# Mutating a minibinder against the phosphohistidine phosphatase SixA

The target is the phosphohistidine phosphatase SixA from Prolixibacter.

Target sequence: MKLVVLVRHGKAEHTNDPKPDYRRNLTTRGEADATRIAEEIKPMLPQPLHLISSPANRAKQTATFFASVLDYPEDAIQEEEDLYDGLTTTEFLEMLAKTPEESDCILVFGHNPAQTILADRMLNHFDRILPTSGAVAIRFGVQSWAEIEPRSGELAFYKYPKMFR

Starting binder sequence: SEEELRRAIIRRIEQIAKDTEEYQEYLRLFVKLLEGLEYEKLQAAWRVLEGMPSPFDRREFRRLAREVFDRFS

A model of the two together, with the target as the first chain:
């Protein structure tokens, strides 16, 4: 059994012309939402974990807040450059196949619309737009990450900040 | 009019998506996003989308799509 958790980064500051997009930081609300969602999902995550993030500040910061709550070493968070523009389904499966086999859960911190599309492609259907700090968890009845196929996942849970406000 | 603008945006996205399954998922998400936007935001989204390059460059399309959803979702 393997679990894939797709997380959209938390709420970030508005686009600012002098600052490059990848340097935009989480807002205070984005930090709080990320912490809250990590707290809510923590008891549902099989161990061991693997965390992988887009290099954008807002995604890395979201991953860092999750890591703190999940007792995961911040320096162990893997960066994947191609999560910034978003992975295709094929690229995503290739990334999953490289996940350490001892891990039973991967958390993937990235951006819309790619995160929402990946959720839709891994499930039979996902009829939502993933909000900031939203987490969709997809269970696969496989023994190896390389066995994961499109449309073969089952929704385990879906949590987002508005549920808790 | 707002209705004309919505139709223009949808037609633009349909042209981009017409020959690939991945772009069909993008089309569905763009339509869903636009359904929730007020007119002023639709105008802003159209200005980004009308400048979007040919769908032949899938990575550039993904980058622009991220920008739209980052602003409006």
């Amino acid at each position: 059994m393997k679990l894939v958790v797709l997380v959209r980064h938390g709420k970030a500051e508005h686009t600012n012309d002098p600052k490059p997009d990848y340097r935009r930081n989480l807002t205070t609300r984005g930090e709080a939402d990320a912490t809250r969602i990590a707290e809510e999902i923590k008891p549902m995550l099989p161990q061991p974990l693997h965390l992988i993030s887009s290099p954008a500040n807002r995604a890395k910061q979201t991953a860092t807040f999750f890591a703190s709550v999940l007792d995961y070493p911040e320096d162990a968070i893997q960066e994947e450059e191609d999560l910034y523009d978003g992975l295709t389904t094929t690229e995503f499966l290739e990334m999953l196949a490289k996940t350490p086999e001892e891990s039973d859960c991967i958390l993937v911190f990235g951006h819309n619309p790619a995160q929402t599309i990946l959720a839709d492609r891994m499930l039979n259907h996902f009829d939502r737009i993933l909000p900031t700090s939203g987490a969709v968890a997809i269970r696969f009845g496989v023994q190896s990450w390389a066995e994961i196929e499109p449309r073969s996942g089952e929704l385990a849970f879906y949590k987002y900040p508005k549920m808790f406000r | 009019s707002e209705e004309e603008l919505r139709r223009a945006i949808i037609r633009r996205i349909e042209q981009i998506a017409k020959d690939t399954e991945e772009y069909q998922e993008y089309l569905r998400l763009f339509v869903k996003l636009l359904e929730g936007l007020e007119y002023e935001k639709l105008q802003a989204a159209w200005r980004v989308l009308e400048g979007m390059p040919s769908p032949f460059d899938r990575r550039e399309f993904r980058r622009l799509a991220r920008e739209v959803f980052d602003r409006f979702s």

All structures and outcomes here are computed predictions, untested by experiment.

## Serine in place of Leu33, histidine in place of Arg62, valine in place of Arg66

In the parent, meaning the best design so far, binder Leu33 grazes target Ile129. Binder Arg62 forms a salt bridge with target Glu91, and binder Arg66 with target Asp21 and Asp85.

Predicted binding is far weaker, so the starting design remains the parent. The mutant cannot be placed reliably on the target. Losing two arginines from an acidic surface is a plausible cause, although the serine may also contribute.

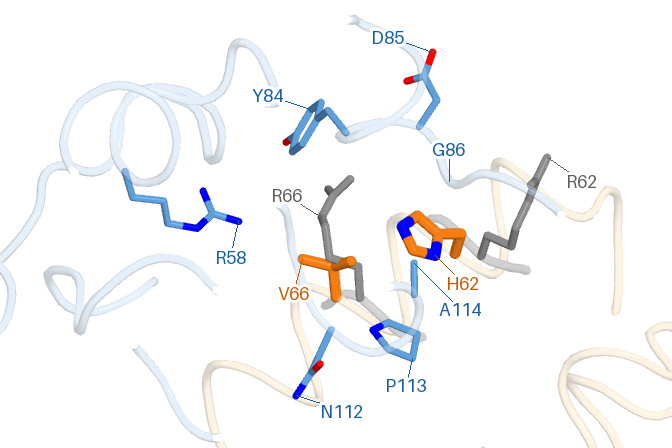
Valine in place of Arg66 and histidine in place of Arg62, with old side chains gray, new ones orange, and target residues including Tyr84 and Asp85 blue. Throughout, dashed lines are the polar contacts of just the one model drawn; only those that persist from model to model count as bonds in the text.

## Leucine in place of Phe69, asparagine in place of Ser73

Binder Phe69 rests against target Asn112, Pro113 and Ile129. Its backbone and binder Ser73 both hydrogen-bond to target Arg8.

Computed binding goes down sharply. The leucine reaches only target Pro113, and the asparagine merely brushes Arg8, which now pairs with binder Asp70. Reduced packing and rearranged hydrogen bonds may both matter.

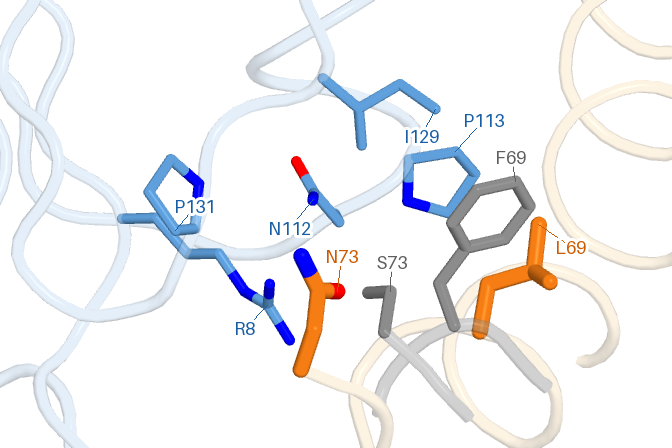
Leucine in place of Phe69 and asparagine in place of Ser73, near target Arg8 and Pro113.

## Alanine in place of Leu29

Leu29, in binder helix 2, lies against target Thr116 and Ile117.

Predicted binding is essentially unchanged, and the parent stays. Alanine retains the Ile117 contact, while binder Leu33 settles against target Ile129, perhaps compensating for the lost bulk.

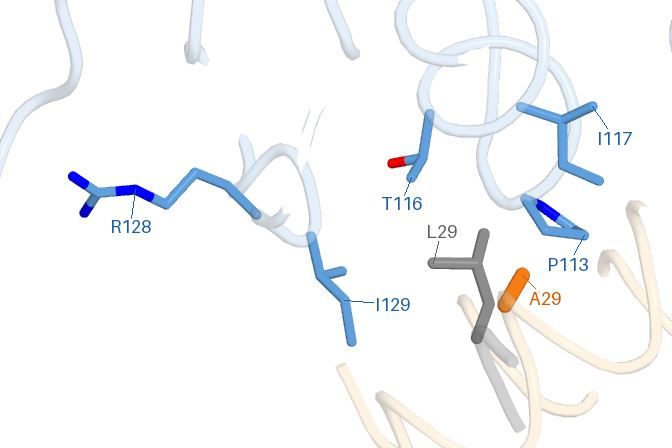
Alanine in place of Leu29, beside target Thr116 and Ile117.

## Phenylalanine in place of Leu29, glutamate in place of Arg62

Binder Leu29 touches target Thr116 and Ile117, while Arg62, in binder helix 4, engages target Glu91 and the Gly86 backbone.

By the model, this mutant is far less likely to bind. The ring adds contact with target Asp120, but glutamate loses both arginine interactions. A negative charge probably suits this acidic patch poorly, though crowding by the ring cannot be excluded.

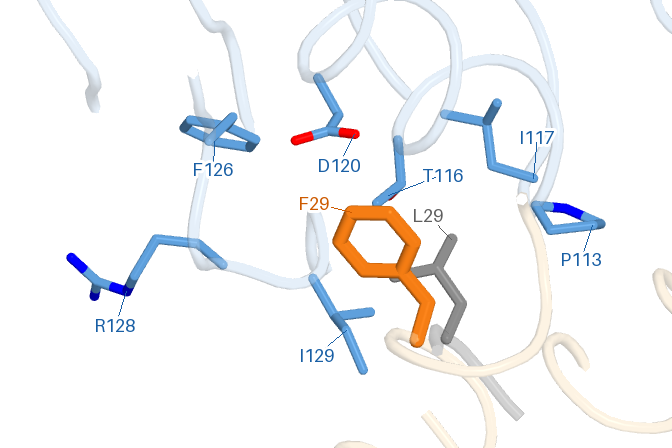
Phenylalanine in place of Leu29, near target Thr116, Ile117 and Asp120.

## Isoleucine in place of Glu25, valine in place of Leu33, methionine in place of Arg66

Binder Glu25 pairs with target Arg121 and Arg151, binder Leu33 skims target Ile129, and binder Arg66 pairs with target Asp21 and Asp85.

Computed binding goes down. Isoleucine still touches target Ile117 and Arg121, valine still skims Ile129, and methionine lies against target Tyr84 and His111. The salt bridges are gone, suggesting that packing alone may not replace them all.

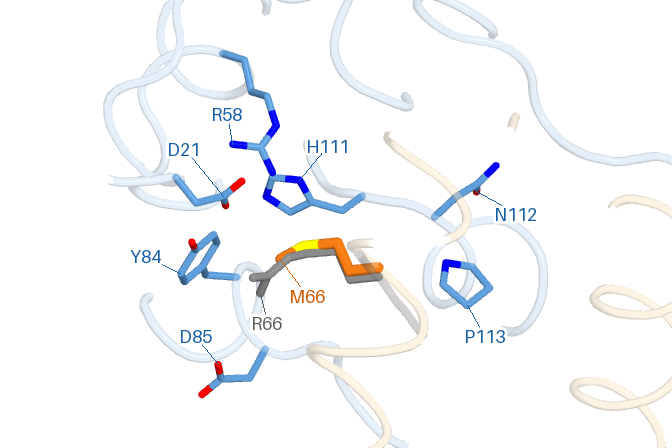
Methionine in place of Arg66, among target Asp21, Tyr84, Asp85 and His111.

## Isoleucine in place of Tyr26

Tyr26, in binder helix 2, covers target Pro113 and Ile117.

This mutation makes predicted binding far weaker. Isoleucine touches the same residues, so the local contacts do not explain the drop, though binder Glu22 and Arg63 lose contacts elsewhere. The broad ring may seat the helix better than a short, branched side chain.

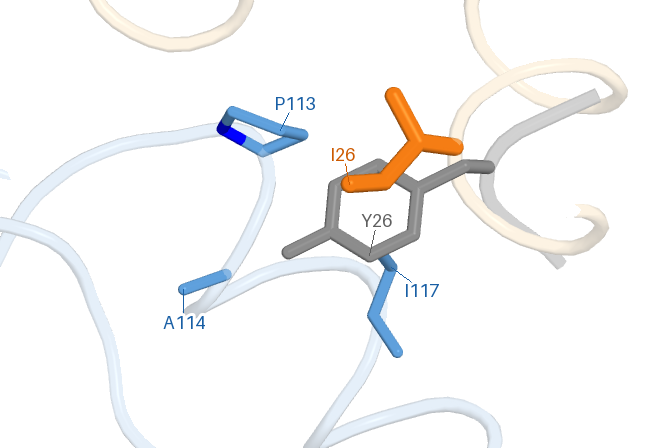
Isoleucine in place of Tyr26, beside target Pro113 and Ile117.

## Lysine in place of Arg28

Binder Arg28 forms a salt bridge with target Asp120.

Computed binding holds about level, and the parent is retained. Lysine makes the same bridge, so either positive side chain appears adequate.

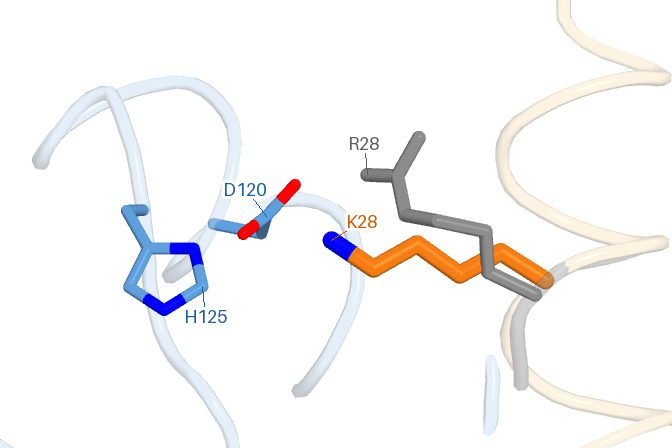
Lysine in place of Arg28, near target Asp120 and His125.

## Arginine in place of Glu21, leucine in place of Glu22, methionine in place of Phe69

In a binder loop, Glu21 pairs with target Arg121, and Glu22 contacts target Thr88 and Thr89. Binder Phe69 spans target Asn112, Pro113 and Ile129.

The mutant is less likely to bind, by the model. Neither new loop residue holds a lasting contact, and methionine misses Ile129. Either loss could be responsible, as could repulsion between the new arginine and target Arg121.

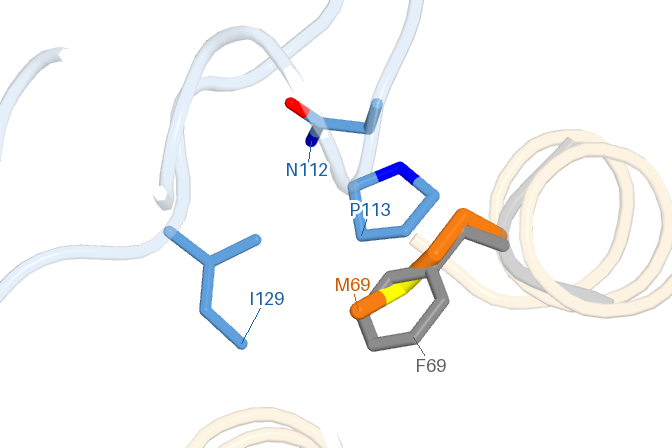
Methionine in place of Phe69, near target Asn112, Pro113 and Ile129.

## Lysine in place of Leu33

Binder Leu33 makes only glancing contact with target Ile129.

Computed binding goes down steeply. Lysine touches Ile129 just as lightly, but binder Phe69 loses that residue, and binder Phe69 and Ser73 lose backbone hydrogen bonds to target Arg8. A charge here may disturb nonpolar packing that positions helix 4.

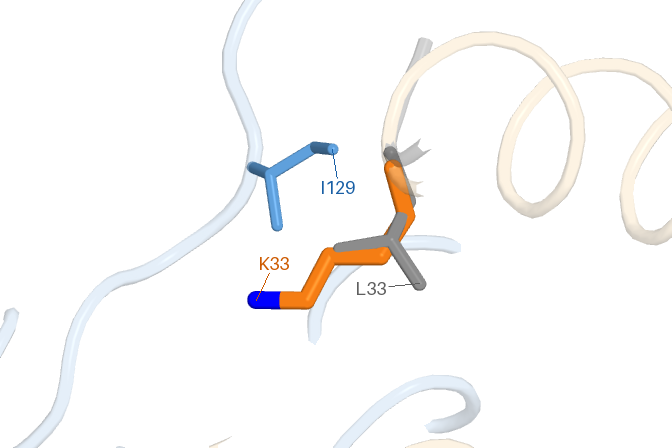
Lysine in place of Leu33, beside target Ile129.

## Alanine in place of Leu29, lysine in place of Arg59

Binder Leu29 meets target Thr116 and Ile117, and binder Arg59 pairs with target Asp82.

The model finds this mutant about as likely to bind as the parent, which stays. Alanine keeps Ile117, while lysine only brushes target Asp85. The Asp82 salt bridge therefore seems dispensable.

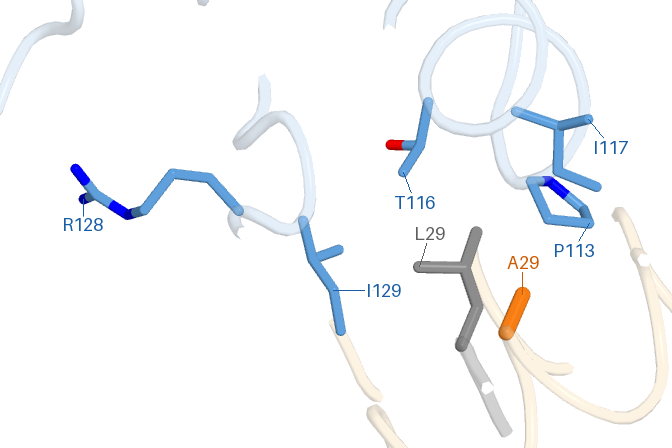
Alanine in place of Leu29, near target Pro113, Thr116 and Ile117.

## Asparagine in place of Lys32, glutamine in place of Arg59, valine in place of Arg63

Binder Lys32 and Arg59 pair with target Asp127 and Asp82, respectively, and binder Arg63 leans on target Asp85.

Predicted binding is much weaker. Asparagine retains contact with target Ile129, glutamine hydrogen-bonds to Asp85, and valine hardly reaches it. Binder Arg66 also loses its bridge to target Asp21. Removing three positive charges together may be too costly against this acidic face.

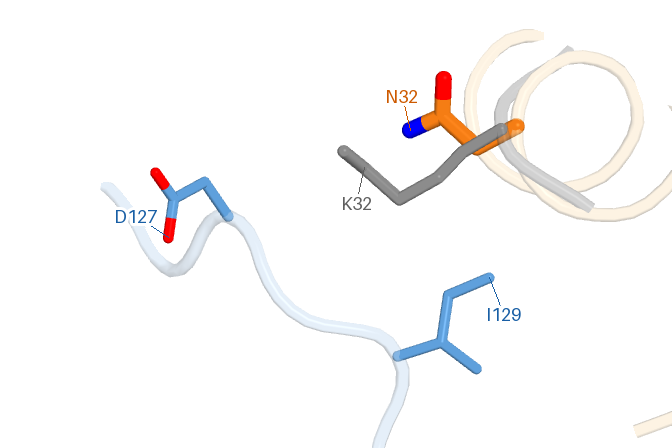
Asparagine in place of Lys32, near target Asp127 and Ile129.

## Alanine in place of Leu29, valine in place of Arg62

Binder Leu29 contacts target Thr116 and Ile117, while binder Arg62 links target Glu91 and the Gly86 backbone.

The pair gives weaker predicted binding. Alanine keeps Ile117, and valine rests on target Asp85 without either polar link, although binder Arg58 picks up Glu91. Since the alanine alone is neutral, replacing Arg62 is the likely cause.

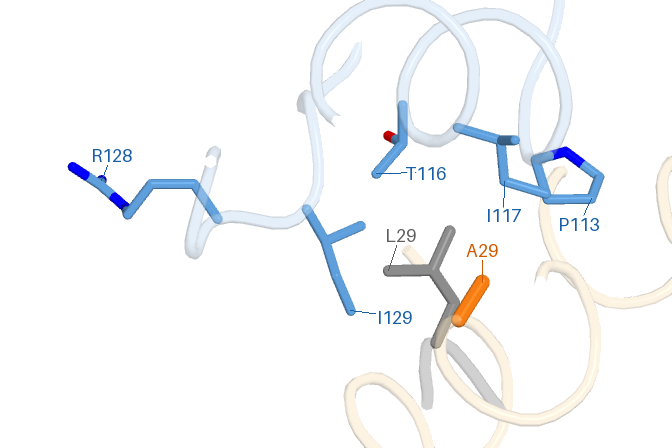
Alanine in place of Leu29, with target Thr116, Ile117 and Ile129.

## Glutamate in place of Asp70

Asp70, in binder helix 4, forms salt bridges with target Arg24 and Arg58.

Computed binding goes down. Glutamate keeps target Arg58 and hydrogen-bonds to target His9 and His111, but gives up Arg24. Binder Phe69 loses target Arg8 and Ile129, suggesting that the extra methylene shifts the end of the helix.

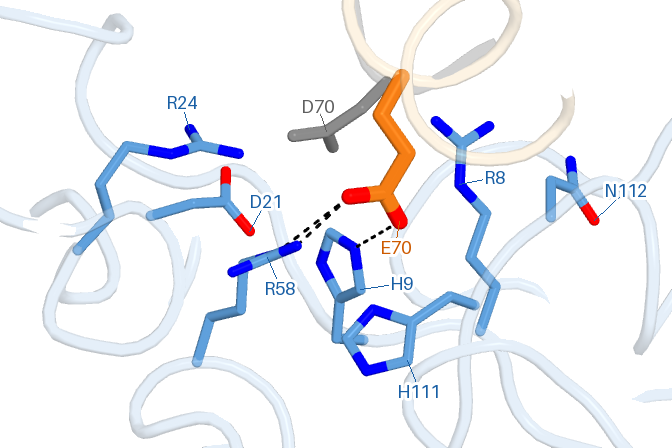
Glutamate in place of Asp70, among target His9, Arg24, Arg58 and His111.

## Leucine in place of Lys32, leucine in place of Ala45

Binder Lys32 pairs with target Asp127 and touches target Ile129. Ala45, in binder helix 3, has no persistent target contact.

Predicted binding is stronger, and this mutant becomes the parent. Leu32 keeps Ile129 without the salt bridge, Leu45 stays off the target, and binder Arg63 gains a bridge to target Asp85. Leucine may suit nonpolar Ile129 better, or Leu45 may steady the fold; their effects cannot be separated.

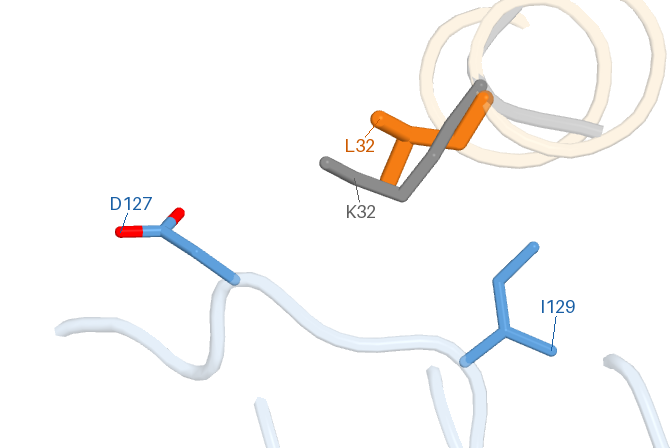
Leucine in place of Lys32, near target Asp127 and Ile129.

## Tyrosine in place of Arg59, methionine in place of Arg62, alanine in place of Arg66

In this parent, Arg59 only grazes target Asp82 and Asp85. Binder Arg62 still pairs with target Glu91, and binder Arg66 with target Asp21 and Asp85.

By the model, binding becomes less likely. Tyrosine hydrogen-bonds to Glu91, methionine lies against target Gly86 and Thr88, and alanine scarcely reaches the target. These contacts apparently cannot repay the lost salt bridges.

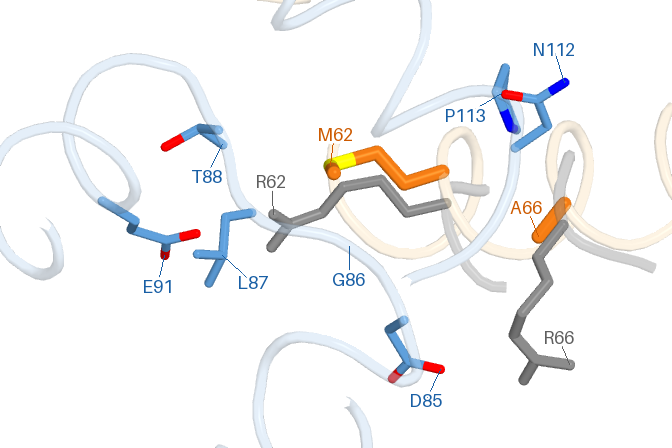
Alanine in place of Arg66 and methionine in place of Arg62, near target Asp85, Gly86 and Glu91.

## Leucine in place of Tyr23, serine in place of Glu25, lysine in place of Arg28

Binder Tyr23 makes no lasting target contact. Binder Glu25 touches target Ile117 and pairs with target Arg121, but sits near the like-charged target Asp120, which binder Arg28 now only brushes.

Computed binding goes up, and all three mutations enter the parent. Leu23 stays off the target, serine keeps Ile117, and lysine pairs with Asp120. Relief of repulsion near Asp120 is a plausible reason, although no mutation is tested alone in this parent.

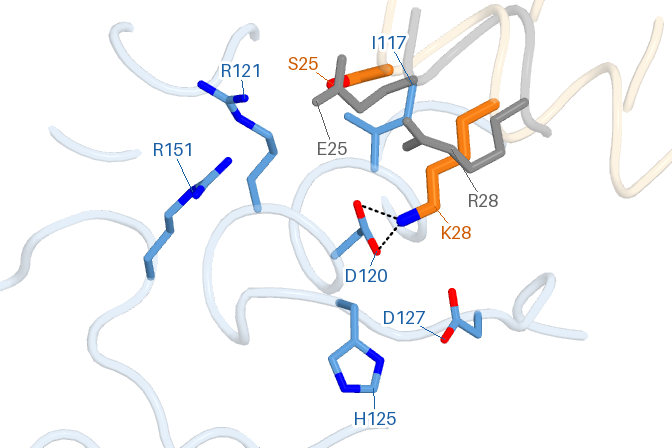
Serine in place of Glu25 and lysine in place of Arg28, near target Ile117, Asp120 and Arg121.

## Leucine in place of Phe56

Phe56 lies in a binder loop, without sustained contact with the target.

The mutant is more likely to bind, by the model, and becomes the parent. Leucine also stays off the target, so contacts do not explain the gain. An effect on the binder's own fold is possible.

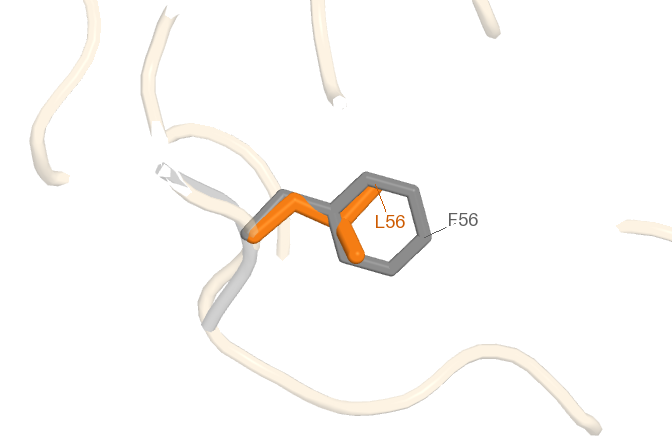
Leucine in place of Phe56, with no target residue close enough to draw.

## Methionine in place of Ser25, asparagine in place of Phe69

Binder Ser25 touches target Ile117, and binder Phe69 covers target Asn112, Pro113 and Ile129.

Predicted binding is weaker, so the parent stands. Methionine adds contacts with target Asp120 and Arg121, while asparagine misses Ile129. Every replacement of Phe69 shares that loss, making it a likely contributor, though each comes with other mutations.

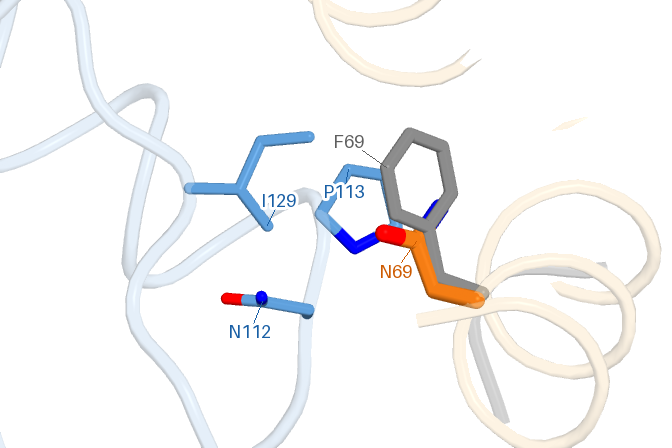
Asparagine in place of Phe69, near target Asn112, Pro113 and Ile129.

## The resulting design and what SixA favors

The best design carries leucine in place of Tyr23, Lys32, Ala45 and Phe56, serine in place of Glu25, and lysine in place of Arg28. Its predicted binding is far stronger than that of the starting design, and its interface is modelled with confidence.

Final binder sequence: SEEELRRAIIRRIEQIAKDTEELQSYLKLFVLLLEGLEYEKLQALWRVLEGMPSPLDRREFRRLAREVFDRFS

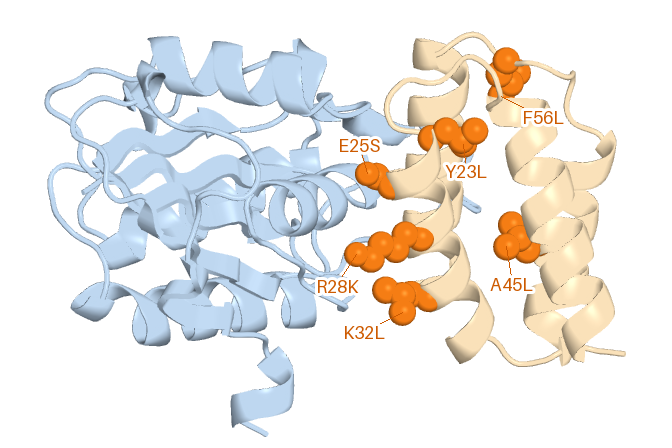
The final complex, with the target pale blue, the binder pale orange, and side chains that differ from the start as orange spheres.

The predictions favor a binder that covers target Pro113, Ile117 and Ile129 with nonpolar groups and matches the surrounding charges. In binder helix 2, that means aromatic Tyr26 and nonpolar Leu33, while position 29 tolerates alanine. Leu32, small neutral Ser25 and positive Lys28 are favored as parts of combined changes, and Leu56 is favored outside the interface.

In binder helix 4, the predictions favor short, acidic Asp70 facing target Arg24 and Arg58. Combined mutations also point to keeping the Phe69 ring, Arg62 facing target Glu91, and Arg66 facing target Asp21 and Asp85. They argue against isoleucine at binder position 26, lysine at 33, a longer acid at 70, and stripping several positive charges from helix 4.